A protein surface that mixes charged side chains, small polar groups and patches of exposed hydrocarbon poses an awkward problem: a binder must cover the greasy parts without stranding polar groups away from water. The target here, a molybdate ABC transporter substrate-binding protein from an Acidobacteriota bacterium, offered such a surface.

Target sequence: MRSAGMLTMLAALSLTACGRAPDPGPGVLIVSAASSLTTVVEPLAEAFERDTGIAIELNLAASSTLASQVLAGAPVDVFISADQIQMDRVAAAGLLRPATRTVLLSNQLVVVTPLEPPVLPATSPDVLASFERIAIAEPVAVPAGVYTRAYLESVGLWRRLEDRLVPTRSVRAALVTVESGAVDAGIVYRTDALSSGKVTQVYAVPVADGPEIVYPAAVTAVSSDSAASERLLAYLSGPDARASFESAGFILPKARR

The starting minibinder had 63 residues and four strands: RRRVPQDDTLIYRKDDDGNDTVIIIFIFQIRGEIFIVITIYTDIDDDDGNVTPTIILIAYRRR

Folding the sequences together gives this model.
């Protein structure tokens, strides 16, 4: 019998109707930040909440995941990427407030190993050739993986190592894989290595030789409170945040001249 | 404070010609809505040497 036709018609009509007004309700900013920022953005968000009364909910993942979430319609207020590529995806869709876009940070690629067996510090990326399995963030979309591929291509190691690479869903997952001893080494950020007590840094890619690593941040076009979101970005560009970033081992970008 | 959980499946493939494909199926929840998103990235070199990313987004929402 025709038992469900009326209910189906009602459901279909409600999906796109009226374009729901922005919800003023919770007063919570949704902040999507690259997972490599976890150790700094959590205490900074707490301090901002304490000082302003503006609540923050953090969403931490690989920047490629976060960009895809925004593109899928997730109601994110502020997006902090680990590269320009993922921020550009969101910008190209018209989902940023362009005047709010700014670079907060830089970083450095390093090679890490499990604590055991010990590996002596190296002065050359050629140390990578001594490892059978090397964890990286996946090199097509995840910023750390894209940076890693760019570097290894620039020093002629990408094709030599590619059968040894173990791609992971994020740089944090690559770090965890090294910590567990499941691989011989990993390529992660300097800040990831400093945050871990379970890895040894055996090589640092000189900043001048490595890719230009940047963390752009912006308010999204769909933000429910663009004024509060811009206040948060101003805080993250301010002296308390800069001190926290430097303490964690991030590099503050120098003014070009 | 963190949004929980994000559950994802990564499929990474490199073919014999050196092309990379990444498929990510991920589930996340923001403001009580559950999203399921499939993202396909391809790093396929075309005839002109250009890499063209293809992104397929399938979103499902449930309260």

All structures and binding outcomes below were computed, with no affinity measurements behind them. Each variant was built on the best design so far, the template, and compared with it.

D43R, in the binder's third strand, was predicted to bind more tightly and became the template. The aspartate had formed a salt bridge with target R149, whereas the arginine lay against target V140 and R149, bringing two positive charges close. Charge alone argued against this swap, so the hydrocarbon stem of arginine may have repaid the cost by covering V140.

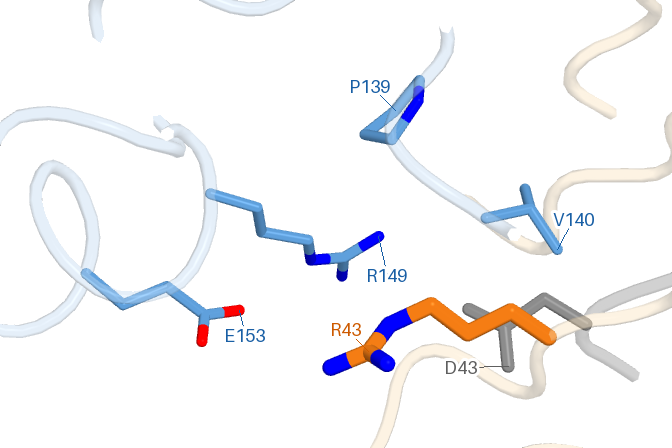
Binder D43R, with the old side chain gray, the new one orange, and target P139, V140, R149 and E153 blue. In every panel, a dashed line is a polar contact in that particular model; the text counts only contacts that most of the models share.

I34T, in the same strand, was predicted to be neutral and was not kept. Isoleucine had only grazed target C18 and G19, and threonine made no lasting contact. The binder shifted, but there was apparently little to lose here.

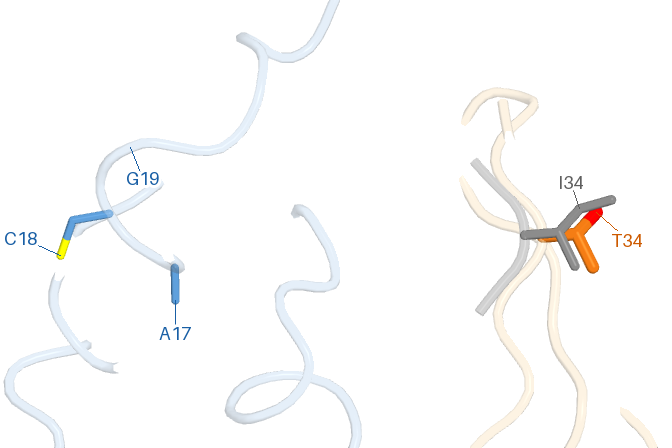
Binder I34T beside target A17, C18 and G19.

Combining Y12G in the first strand with I38V in the third was predicted to be strongly deleterious. Y12 had rested on target P139 and P167, while I38 merely brushed target L10. The variant could not be placed on the target with confidence. Losing the aromatic ring seemed the likelier cause, although the pair left that unresolved.

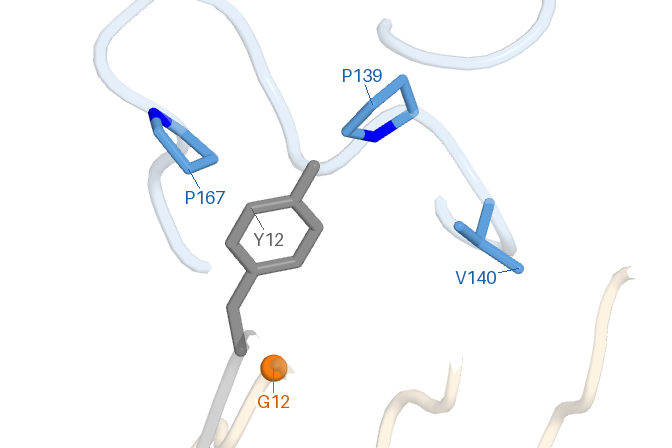
Binder Y12G with target P139, V140 and P167.

A variant carrying I11W in the first strand and R31M in a loop was predicted to bind far more weakly, and its binding geometry was also uncertain. I11 had scarcely reached target M9. R31 had done much more, forming a salt bridge with target D77, hydrogen-bonding to S224 and the V28 backbone, and leaning on P75. Methionine could not supply those polar interactions, but the bulky tryptophan may have contributed too.

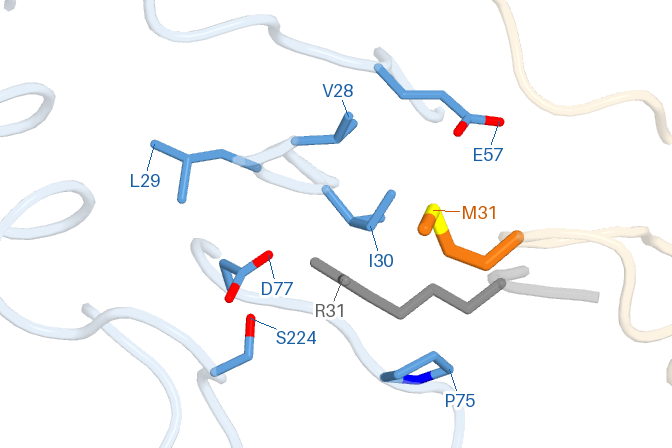
Binder R31M among target residues including V28, P75, D77 and S224.

Predicted binding was essentially unchanged by I55F in the fourth strand, so the template stood. Phenylalanine reached target R89 where isoleucine had no stable partner, but the added contact brought no evident advantage.

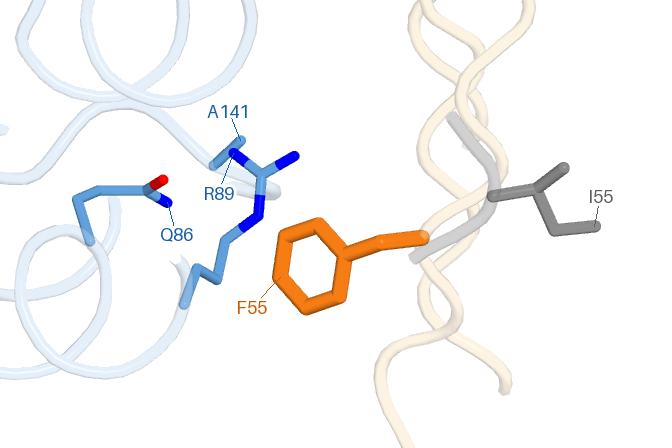
Binder I55F near target Q86, R89 and A141, with the old binder overlaid on the new pose.

Y12W was predicted to be deleterious. Tyrosine had touched both target P139 and P167, and tryptophan retained only P167. Aromatic rings often stack well against proline, but the larger ring system may have been the wrong shape to meet both at once.

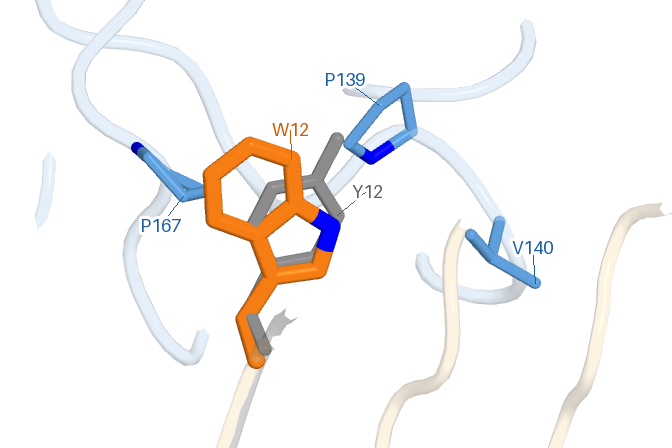
Binder Y12W alongside target P139, V140 and P167.

With R31Y, the design was predicted to bind more weakly. The binder moved, and tyrosine settled against target D23, I30 and P75, giving up arginine's salt bridge to D77 and hydrogen bonds to V28 and S224. This suggested that extra packing could not replace a positive group able to donate several hydrogen bonds.

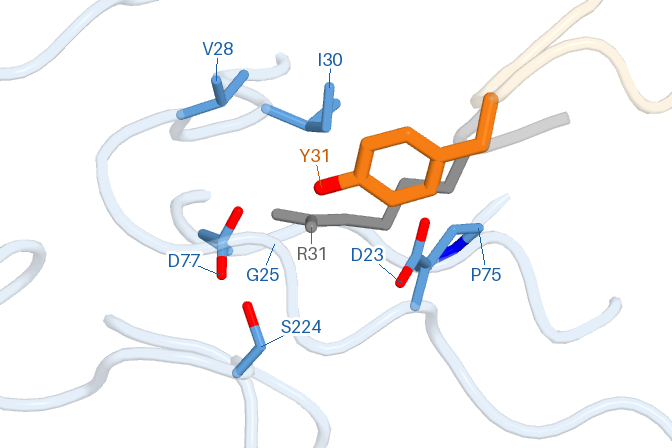
Binder R31Y with target residues including D23, V28, I30, P75 and D77.

F35W, in the third strand, was predicted to be beneficial and joined D43R in the template. Phenylalanine had covered target G73, A74 and P75. Tryptophan contacted only G73 and A74 in this model, and binder Q6 lost its hydrogen bond to target Q69. A broad ring may suit a loop with such small side chains, but the contacts alone did not explain the gain.

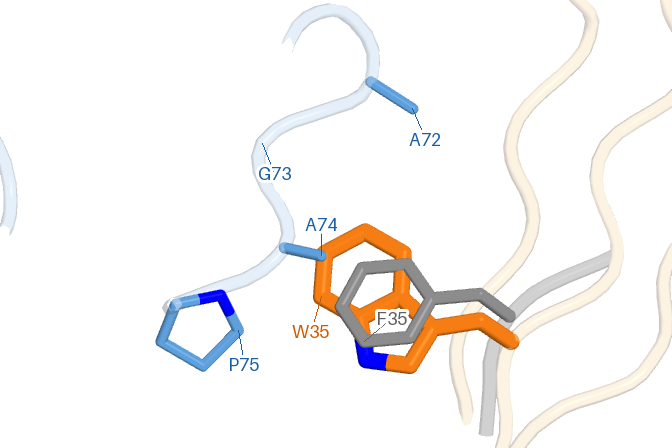
Binder F35W beside target A72, G73, A74 and P75.

The second-strand substitution D20V came out neutral in the prediction and was set aside. Valine preserved the contact with target V140 but lost the salt bridge to R149. As the binder repositioned, it gained packing against target E138, A61 and S68 and lost interactions with E49, E57 and N59, changes that may have roughly cancelled.

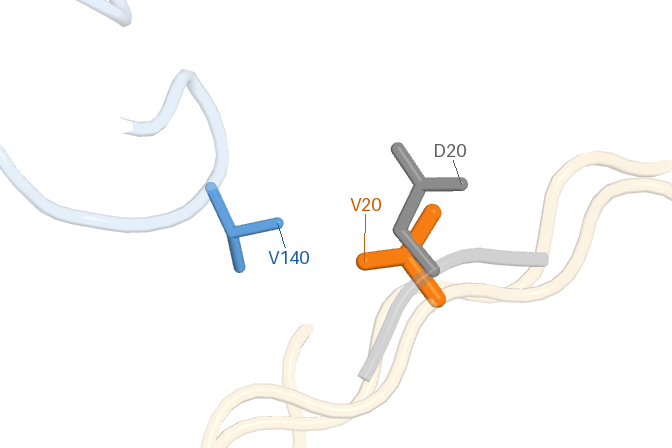
Binder D20V near target V140, with the old binder superimposed on the new pose.

D8E, in the first strand, made little difference to predicted binding and was not adopted. Despite keeping the charge, the longer glutamate lay against target R169 without aspartate's salt bridge. The pose moved as well, adding contacts with target L58, A61 and S68 while dropping others with N59 and T168.

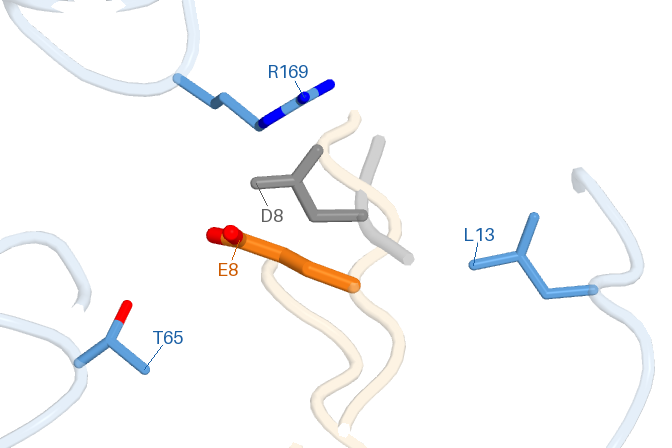
Binder D8E with target L13, T65 and R169.

V4N, in the binder's N-terminal loop, was predicted to bind much more weakly. Both residues made a backbone-to-backbone hydrogen bond with target L58, but only valine nestled against E57 and N59. Nearby, binder R1 lost its links to target E49 and I56, and binder R2 came off target E57. A new contact between binder R31 and target P24 evidently did not compensate. The nonpolar valine may have helped seat this whole end of the chain.

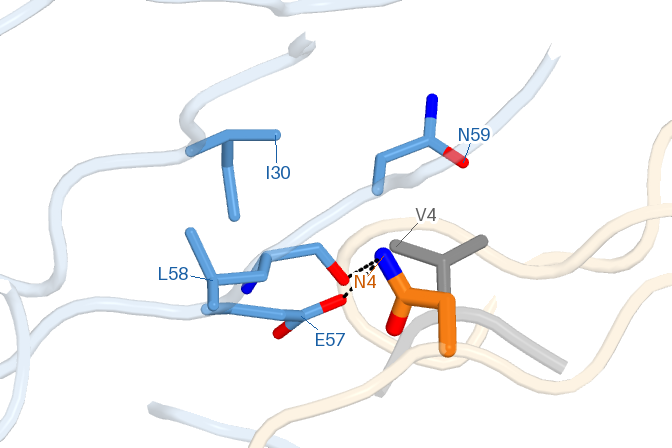
Binder V4N facing target I30, E57, L58 and N59.

V4L was predicted to be deleterious, though less severely. Leucine kept valine's contacts and added target I30, while binder T39 reached target S68. Binder R2, however, again lost its contact with target E57. Together, the two substitutions suggested that both nonpolar character and compact shape mattered, and valine stayed.

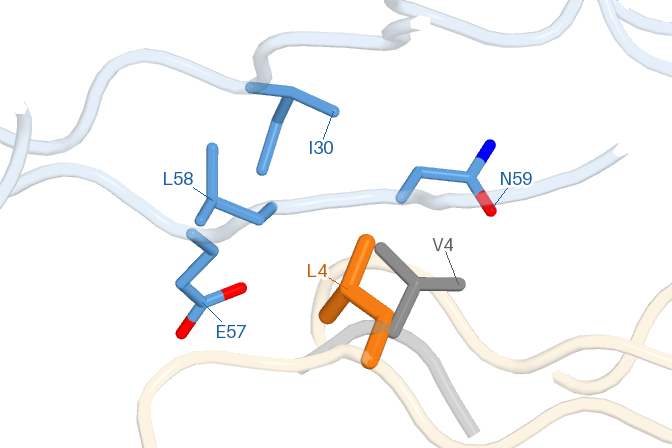
Binder V4L facing target I30, E57, L58 and N59.

F26S, in the second strand, was predicted to bind far more tightly and was carried forward. Phenylalanine had pressed against target T65, whereas serine hydrogen-bonded to target Q69. Binder V4, L10 and V37 gained packing against target L58, E138 and S68, respectively, although hydrogen bonds to target L60 and S68 disappeared. A small hydroxyl group probably suited this polar stretch of helix, and removing the ring may have let other residues settle closer.

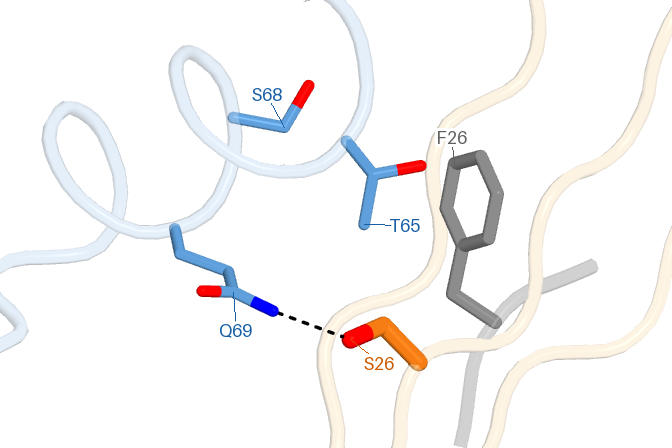
Binder F26S next to target T65, S68 and Q69.

Together, Y41Q in the third strand and R61Y in the fourth were predicted to be neutral, and neither was retained. Glutamine kept tyrosine's contact with target V140 but lost those with A141 and R89, including a hydrogen bond to the latter. Position 61 had no steady partner in either form. Interactions with target R169, S68 and R89 also vanished elsewhere, so the contacts did not account for the tolerance.

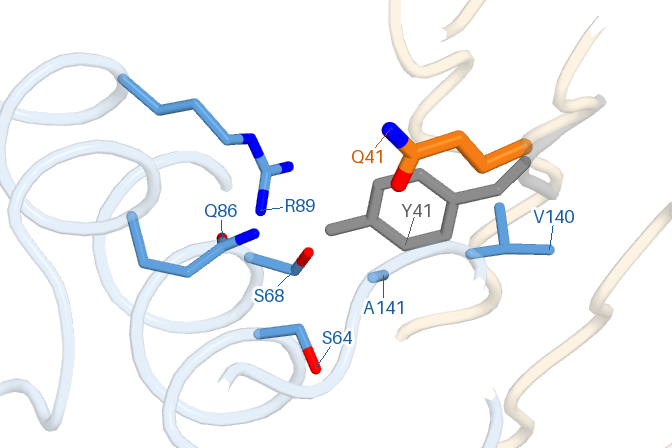
Binder Y41Q among target residues including S68, R89, V140 and A141.

Pairing D45E in the third strand with P53I in the fourth was predicted to be beneficial, and both entered the template. Aspartate had formed salt bridges with target R149 and R159, of which glutamate kept only the first. Isoleucine lightly touched target V140 where proline had made no lasting contact, and binder D8 lost its salt bridge to target R169. Replacing proline, which lacks a backbone hydrogen-bond donor, may have improved the strand, but neither substitution was tested alone.

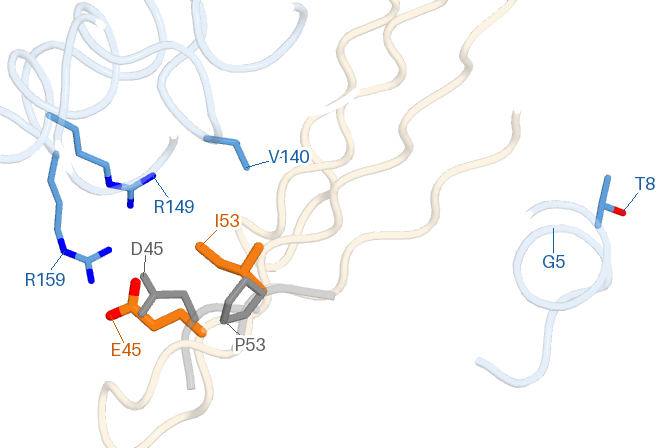
Binder D45E and P53I with target residues including V140, R149 and R159.

I24L, in the second strand, left predicted binding about the same and was not kept. Leucine rested against target T65, which isoleucine had only skimmed, but this fuller contact seemed to count for little.

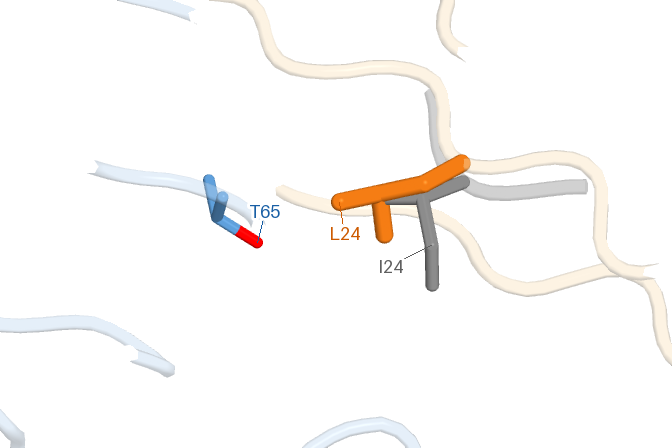
Binder I24L beside target T65.

The best design overall carried F26S, F35W, D43R, D45E and P53I. It had a confidently modelled interface and was predicted to bind far more tightly than the starting binder.

Final sequence: RRRVPQDDTLIYRKDDDGNDTVIIISIFQIRGEIWIVITIYTRIEDDDGNVTITIILIAYRRR

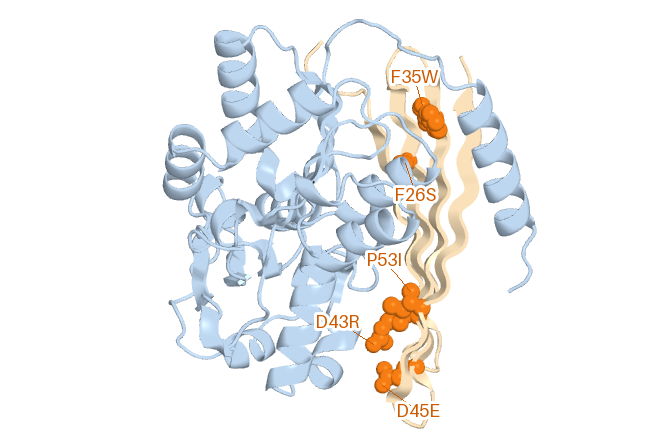
The whole final complex, with the target pale blue, the binder pale orange, and side chains that differ from the start as orange spheres.

For this target, the predictions favored a compact nonpolar valine at binder position 4, against the target strand from E57 to N59, and tyrosine at 12, near target P167. They favored arginine at 31 to engage target D77 and the V28 backbone, a small polar serine at 26 facing target Q69, and tryptophan at 35 over the target loop from G73 to P75. Around target V140 and R149, they preferred arginine to aspartate at 43, and glutamate at 45 together with isoleucine at 53.

The choices to avoid were asparagine or leucine at 4, tryptophan at 12, phenylalanine at 26 and tyrosine at 31, along with the paired changes that removed Y12 or R31. Binder positions 8, 20, 24, 34 and 55 tolerated the substitutions tried, as did 41 and 61 together. Extra contact alone did not reliably improve predicted binding, which appeared to depend more on matching each side chain's size and polarity to its patch of the target.